# Designing a minibinder for the DUF3055 domain-containing protein from Cytobacillus

Target sequence: MKFLNQMYDDLEDVHARFVGFSSSITRYDFAIFAVPFFTKPLVVCLQTSCSTLLDIKDLDDRHYLQKAFQIESNEQTAELIQFFKLELNK

Starting binder sequence: GIEEVLKEILQEIANAKGLSEEAKEKLAAIAVNIAAIISERLEEKGFSDEDEDRAKKTLRKVIKILIKLAKKREKQ

Structure prediction before any mutation:
């Protein structure tokens, strides 16, 4: 199991999960927010400062992820897809 | 509006203690991006006073959580 730091922080109807892992390529730390105002989880990458609304269905669109997180590396994109398949399925 | 709340948040980030200048720059960029996402969501829902109020509260809550996280990360 990669390093997972799962901490919850709730302000009324906003629920946040903080998750991260290291790979041989990079380190990712995300804040994932579930908020009634959004239709999909809001995902914030703490390393790149990029954020987007991201659902499990979006993972089928490689270009969406690359645009949303401003990633040019196919290797990083593949890592993110596998990571998010696990995290957004919860 | 959302712009006014964003302005308040950017000031709070700039004046925050326990954050490096690099962390402040990252948080500011995150805040701008999240405000844009929220503004787009408002356009989808239509602009009622209730929707705008919920959007403002959402932005404040999300950024408050992120500032707290950033401060913890600076301490390790």
């Amino acid at each position: 199991m990669k390093f997972l730091n799962q901490m919850y922080d709730d302000l009324e109807d906003v629920h946040a999960r903080f998750v991260g892992f290291s790979s041989s390529i990079t380190r990712y730390d995300f804040a994932i927010f579930a908020v009634p105002f959004f239709t999909k989880p809001l995902v914030v990458c703490l390393q790149t400062s990029c954020s987007t609304l991201l659902d499990i269905k979006d993972l089928d669109d490689r270009h969406y992820l690359q645009k949303a997180f401003q990633i040019e590396s196919n290797e990083q994109t593949a890592e993110l897809i596998q990571f998010f398949k696990l995290e957004l399925n919860k | 509006g959302i712009e006014e709340v964003l302005k308040e948040i950017l000031q709070e980030i700039a004046n925050a203690k326990g954050l490096s200048e690099e962390a402040k720059e990252k948080l500011a960029a995150i805040a701008v991006n999240i405000a844009a996402i929220i503004s787009e969501r408002l356009e989808e829902k239509g602009f009622s006073d209730e929707d705008e109020d919920r959007a403002k509260k959402t932005l404040r809550k999300v950024i408050k959580i992120l500032i707290k996280l950033a401060k913890k990360r600076e301490k390790q």

All structures and binding effects here are computed rather than measured, and they may be mistaken.

## Step 1: K61P

Q: What happens when proline replaces Lys61 in the binder's helix 3?

A: Predicted binding is about the same, so the starting design stays. Lys61 forms a salt bridge with target Asp13 and rests on Val14. Proline touches target Leu11 instead, and binder Lys45 loses contact with target Phe37. The salt bridge appears dispensable.

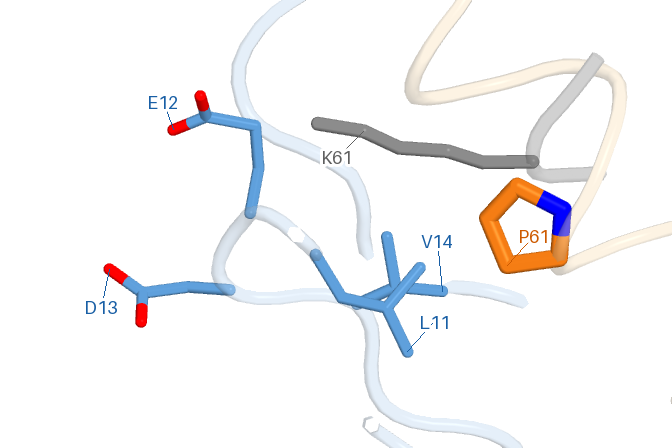
K61P near target Leu11, Glu12, Asp13 and Val14, with the old side chain gray, the new one orange and target residues blue. Dashes in these pictures mark polar contacts in a single prediction; the text goes by what most predictions agree on, which may be fewer bonds.

## Step 2: K57R

Q: Does it matter whether position 57, in helix 3, holds lysine or arginine?

A: Arginine is predicted to improve binding, and K57R joins the best design so far. Lys57 has no lasting contact with the target, whereas Arg57 just reaches target Glu12. Its broad, positively charged tip may suit that acidic loop residue, though so faint a contact is thin evidence.

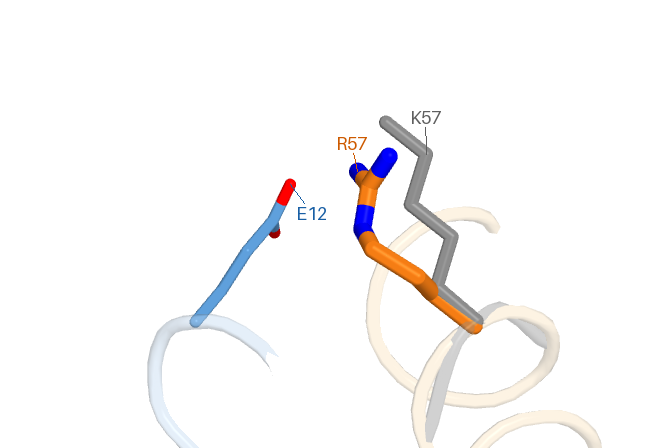
K57R with target Glu12.

## Step 3: L42G

Q: What follows from removing the side chain of Leu42 in the binder's helix 2?

A: No real change in binding is expected, and the substitution is set aside. Leu42's contact with target Phe37 disappears, as do those of binder Arg41. However, binder Phe47 now meets that ring, and the backbone of binder Lys26 hydrogen-bonds to target Ser49, perhaps compensating.

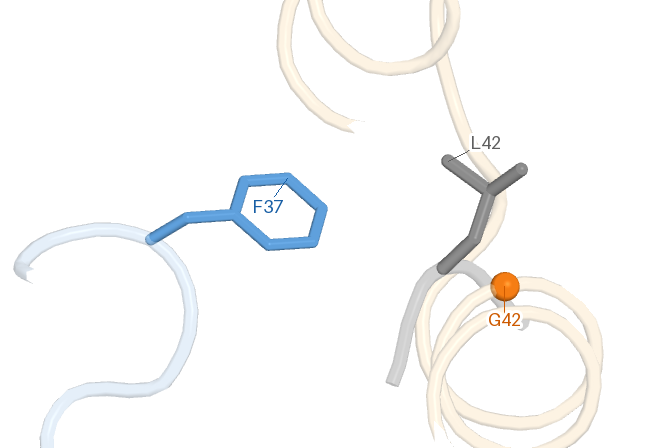
L42G with target Phe37.

## Step 4: L42M+K61E

Q: How does methionine at 42 fare together with a charge reversal at 61?

A: The pair leaves predicted stability much as it was and is not kept. Met42 lies against target Phe37, as leucine does. Lys61, by now paired with target Glu12, gives way to a glutamate that touches Leu11 and Val14 but sits near the like-charged Asp13. Again, positive charge at 61 looks optional.

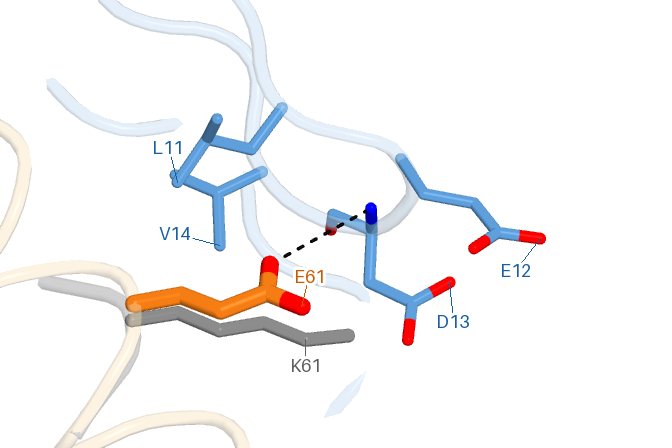
K61E among target Leu11, Glu12, Asp13 and Val14.

## Step 5: I34L

Q: What does exchanging Ile34 for its isomer do in helix 2?

A: The substitution is predicted to be neutral, so Ile34 stays. Both side chains nestle against target Leu42, suggesting that this hydrophobic spot accepts either branching pattern.

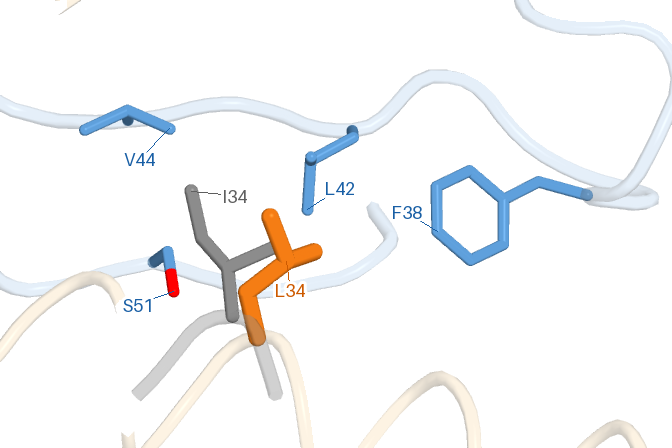
I34L near target Phe38, Leu42, Val44 and Ser51.

## Step 6: V62L+L66Y

Q: What happens when Val62 and Leu66 in helix 3 both grow?

A: The pair is predicted to destabilize the complex severely and is dropped. Both original residues press on target Phe33, in a strand. The variant cannot be placed reliably on the target, so its contacts are unknown. Crowding is plausible, but either substitution could be responsible.

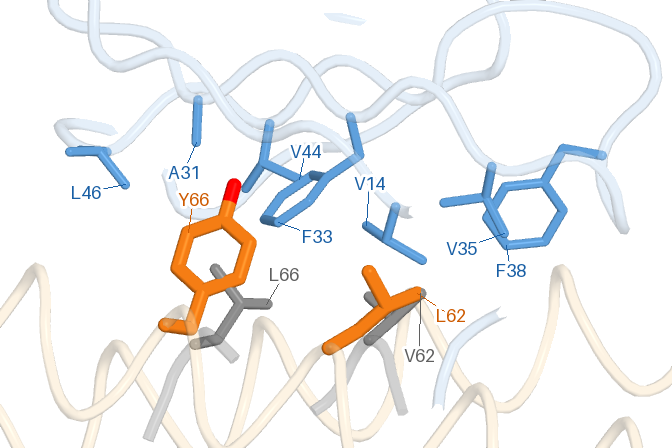
V62L+L66Y near target Val14, Ala31, Phe33, Val35, Phe38, Val44 and Leu46.

## Step 7: I30L+R73E

Q: What comes of leucine at 30 in helix 2 plus glutamate at 73 in helix 3?

A: Together they are expected to hurt binding, and neither is kept. Leu30 retains isoleucine's contacts with target Val44 and Ser49. Arg73 grazes target Asp29, Leu46 and Gln47, while Glu73 makes no persistent contact. A poorer fit at 30 or repulsion from Asp29 could each explain the loss.

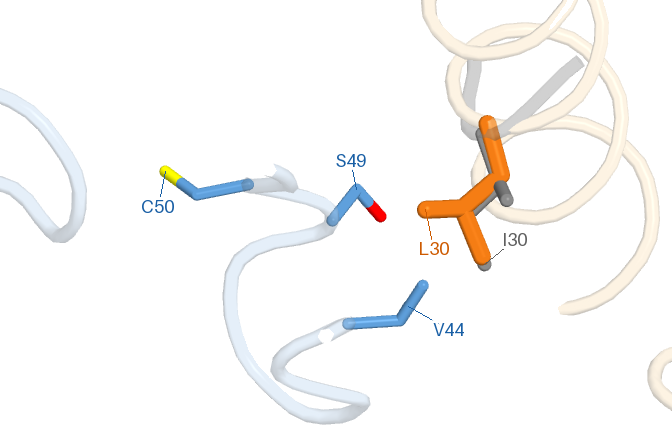
I30L with target Val44, Ser49 and Cys50.

## Step 8: I65M+K68W

Q: How does helix 3 respond to methionine at 65 and tryptophan at 68?

A: This combination is predicted to impair binding and is discarded. Ile65 sits against target Val14, Phe18 and Phe33, while Lys68 does not consistently reach the target. The variant's binding arrangement is uncertain. Losing isoleucine's compact shape or adding a bulky ring might disturb the fit.

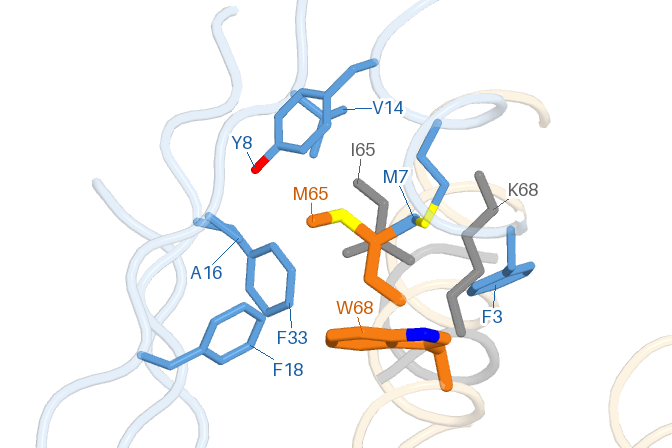
I65M+K68W near target Phe3, Met7, Tyr8, Val14, Ala16, Phe18 and Phe33.

## Step 9: R73M

Q: What if Arg73 alone changes, to an uncharged residue?

A: Predicted binding hardly moves, and Arg73 remains. Of arginine's light contacts, methionine keeps only target Leu46. Elsewhere, binder Lys61 leans on target Glu12 and binder Ile65 on target Asp9. Simply losing the positive charge at 73 therefore seems unlikely to explain step 7.

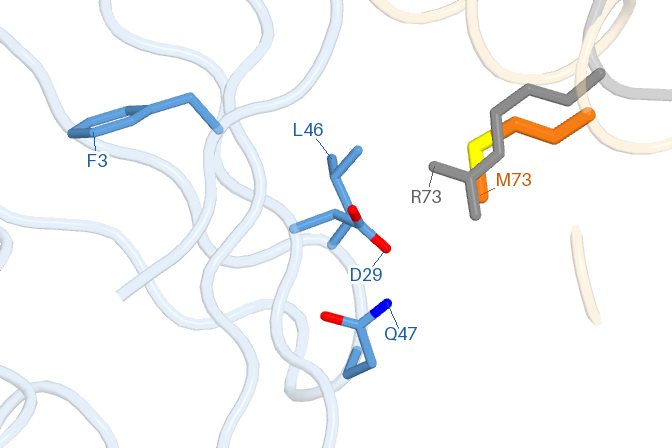
R73M near target Phe3, Asp29, Leu46 and Gln47.

## Step 10: I38L

Q: How does leucine compare with isoleucine at 38 in helix 2?

A: Leucine is predicted to destabilize the complex, so Ile38 stays. Isoleucine touches both Phe37 and Phe38 in a target loop, but leucine reaches only Phe38. Binder Ile65 also loses target Val14, although binder Lys61 gains a hydrogen bond to the target's Glu12 backbone. Side-chain shape apparently matters more here than at 34.

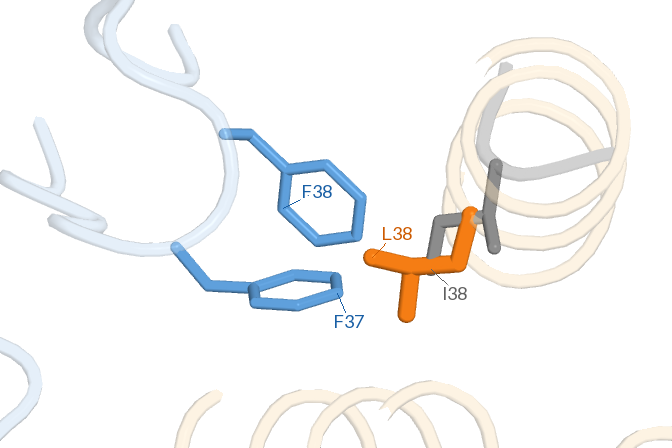
I38L with target Phe37 and Phe38.

## Step 11: A29Q

Q: What does a longer, polar side chain do at 29 in helix 2?

A: It is expected neither to help nor to hurt, and is not adopted. Ala29 only brushes target Ser49, whereas glutamine lies against it. Fuller contact need not bring a predicted gain.

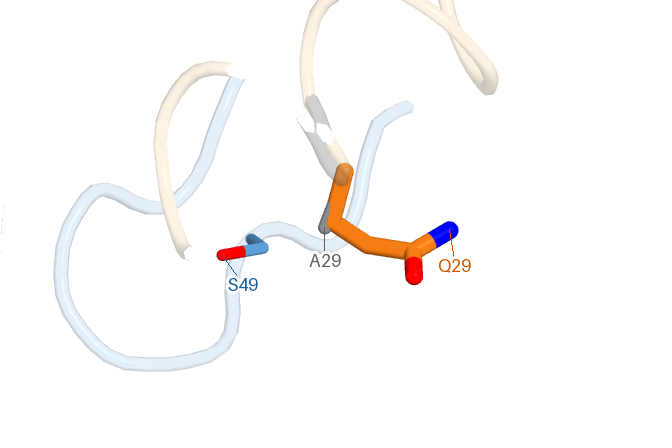
A29Q with target Ser49.

## Step 12: I34F+R54Y

Q: What is the effect of aromatic rings at 34 in helix 2 and 54 in helix 3?

A: The two are predicted to impair binding and are left behind. Beforehand, Ile34 contacts target Leu42 and Arg54 skims target Phe37. Afterward, no dependable arrangement of the complex emerges. Phenylalanine may be too large where leucine fits, but the tyrosine could equally be the cause.

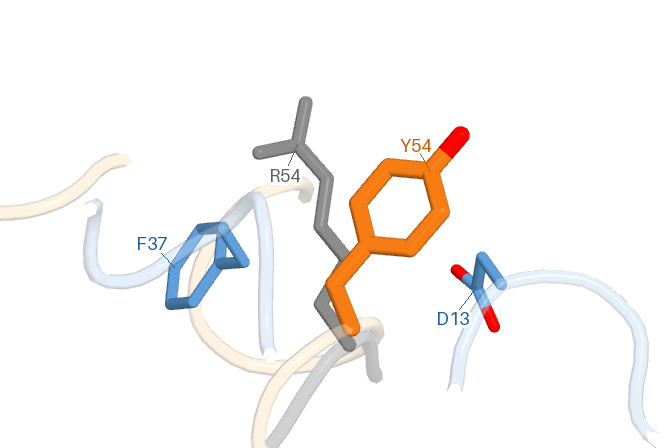
R54Y with target Asp13 and Phe37.

## Step 13: D51E

Q: Does lengthening the acidic side chain at 51 in helix 3 make a difference?

A: The complex is predicted to be about as stable as before, so Asp51 stays. Both residues make only glancing contact with target Phe37, suggesting a peripheral position.

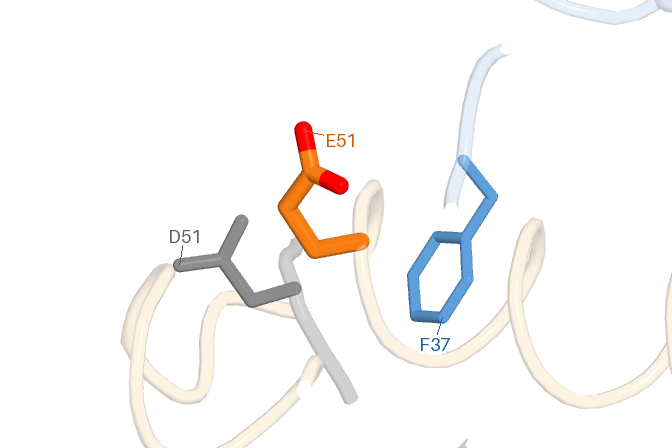
D51E with target Phe37.

## Step 14: R41W

Q: How does tryptophan fare in place of Arg41 in helix 2?

A: R41W is expected to hurt binding and is not carried forward. Arg41 lies along target Phe37 and hydrogen-bonds to its backbone. With tryptophan, the binder's placement becomes uncertain. A wide, rigid ring may fit this loop less readily than a slender, flexible chain.

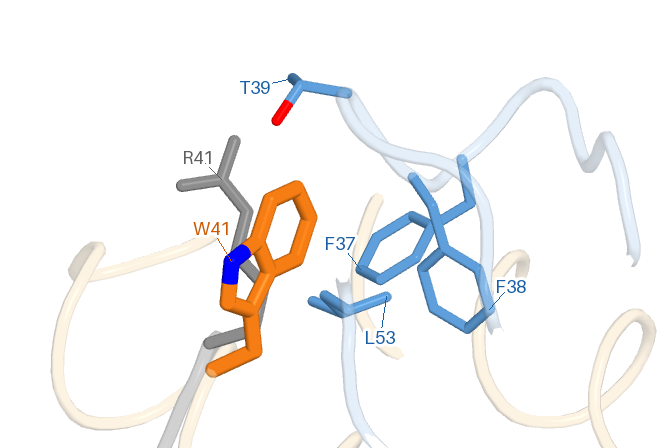
R41W near target Phe37, Phe38, Thr39 and Leu53.

## Step 15: V62N

Q: What happens when Val62 in helix 3 becomes polar?

A: A large destabilization of the complex is predicted, and valine stays. Val62 meets target Phe33, while the asparagine variant yields no trustworthy binding geometry. Burying an amide against a hydrophobic surface is probably costly. Together with step 6, this suggests a need for a small, nonpolar residue.

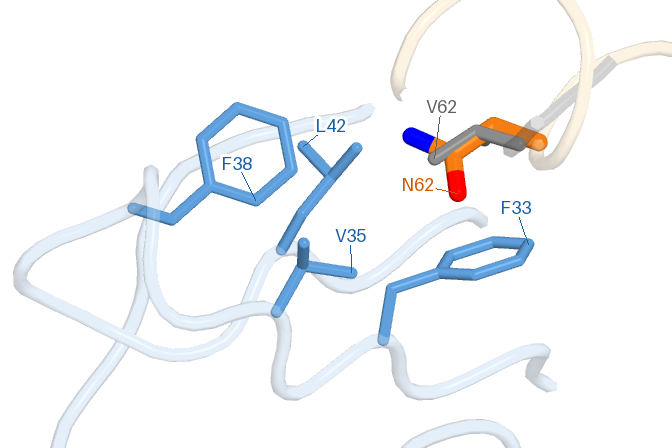
V62N near target Phe33, Val35, Phe38 and Leu42.

## Step 16: T58V+L69Y

Q: What results from valine at 58 and tyrosine at 69, both in helix 3?

A: The pair is predicted to improve binding greatly, and both enter the best design so far. Val58 keeps threonine's contacts with target Val35, Phe37 and Phe38, replacing a hydroxyl with a methyl in hydrophobic surroundings. Tyr69 keeps leucine's partners, target Phe18 and Leu46, but offers them a broad ring. Either could drive the gain.

Elsewhere, binder Arg54 gains a salt bridge with target Glu12, binder Leu66 reaches target Phe18, and the backbone of binder Lys26 hydrogen-bonds to target Ser49.

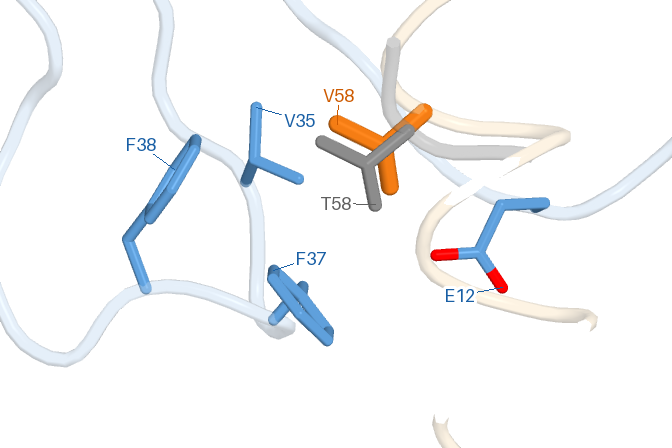
T58V near target Glu12, Val35, Phe37 and Phe38.

## Step 17: K26L

Q: What does leucine do in place of Lys26 in helix 2?

A: It is predicted to stabilize the complex and is added to the best design so far. The backbone hydrogen bond from position 26 to target Ser49 gives way to packing against target Leu46 and Ser49, while binder Asn33 gains a hydrogen bond to Ser49. Leucine probably helps by covering more hydrophobic surface.

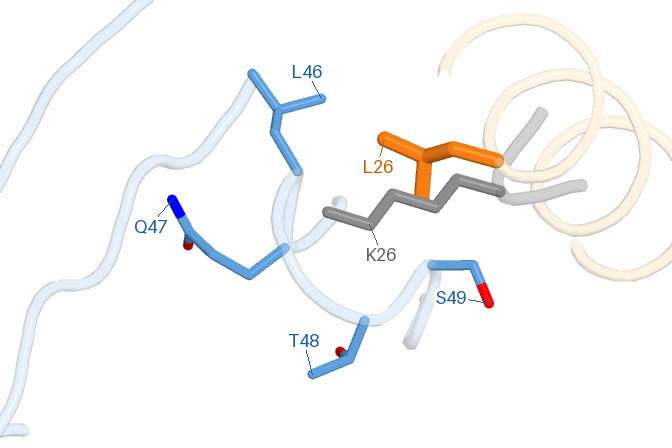
K26L near target Leu46, Gln47, Thr48 and Ser49.

## Step 18: R41M+E50Y

Q: How do methionine at 41 in helix 2 and tyrosine at 50 in helix 3 fare together?

A: Little net effect on binding is expected, so neither is kept. Met41 lacks arginine's hydrogen bond to the target backbone but retains Phe37 and Phe38 and adds Leu53. Tyr50 grazes target Leu11, while Glu50 has no regular partner. Binder Ile37 loses target Phe38, and binder Lys45 loses target Phe37. The hydrogen bond at 41 seems replaceable, at least in this combination.

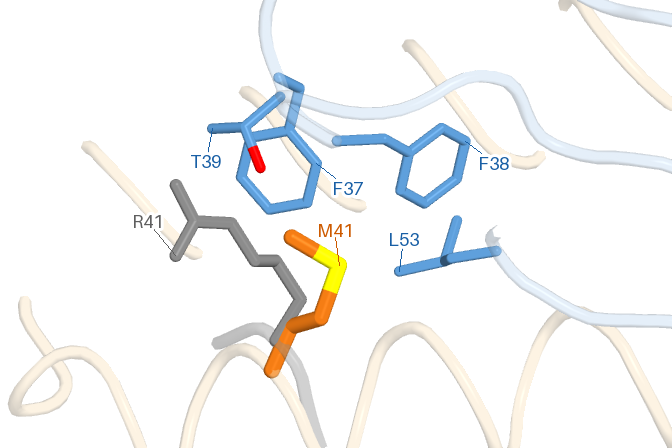
R41M near target Phe37, Phe38, Thr39 and Leu53.

## Step 19: A55S

Q: What does adding a hydroxyl to Ala55 in helix 3 do?

A: Predicted binding is essentially unchanged, and alanine stays. Serine also rests on target Phe37, although binder Lys45 lets go of that ring. Either small side chain appears to fit.

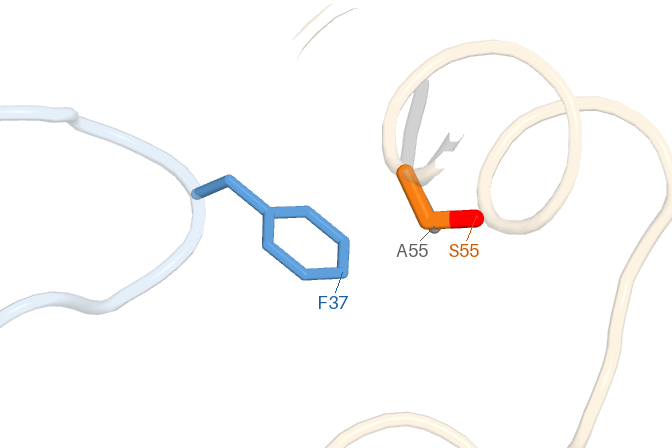
A55S with target Phe37.

## The resulting design

The best design overall carries K26L+K57R+T58V+L69Y. It is predicted to bind far better than the starting design, and its interface is modelled with confidence.

Final binder sequence: GIEEVLKEILQEIANAKGLSEEAKELLAAIAVNIAAIISERLEEKGFSDEDEDRAKRVLRKVIKILIKYAKKREKQ

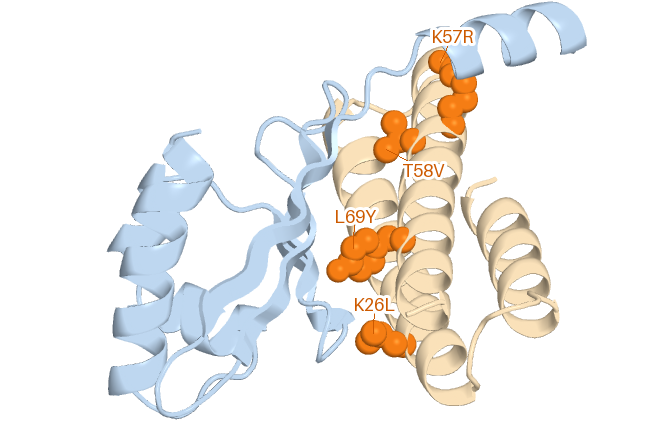
The whole final complex, with the target pale blue, the binder pale orange and side chains that differ from the start as orange spheres.

## What this target wants from a binder

The predictions favor closely fitted hydrophobic side chains along binder helices 2 and 3. In helix 3, Val62, Ile65 and Leu66 cover target Phe33, and Tyr69 meets target Phe18 and Leu46. Val58 and, from helix 2, Ile38 engage the target's Phe37–Phe38 loop. Position 38 prefers isoleucine to leucine, whereas 34 accepts either. Binder Leu26, Ile30 and Ile37 extend the packing to target Leu46, Val44 and Leu53, respectively.

Among polar contacts, the predictions favor arginine at 57, which in the final model joins binder Arg54 in forming salt bridges with target Glu12. Binder Asn33 hydrogen-bonds to target Ser49. Binder positions 29, 42, 51, 55 and 61 tolerate the changes tried.

The predictions argue against asparagine at 62, leucine at 38 and tryptophan at 41. They also disfavor V62L+L66Y, I65M+K68W, I34F+R54Y and I30L+R73E, without showing which member of each pair is responsible. Every variant with a new aromatic ring at 34, 41, 66 or 68 is predicted to bind worse, so added bulk there deserves caution.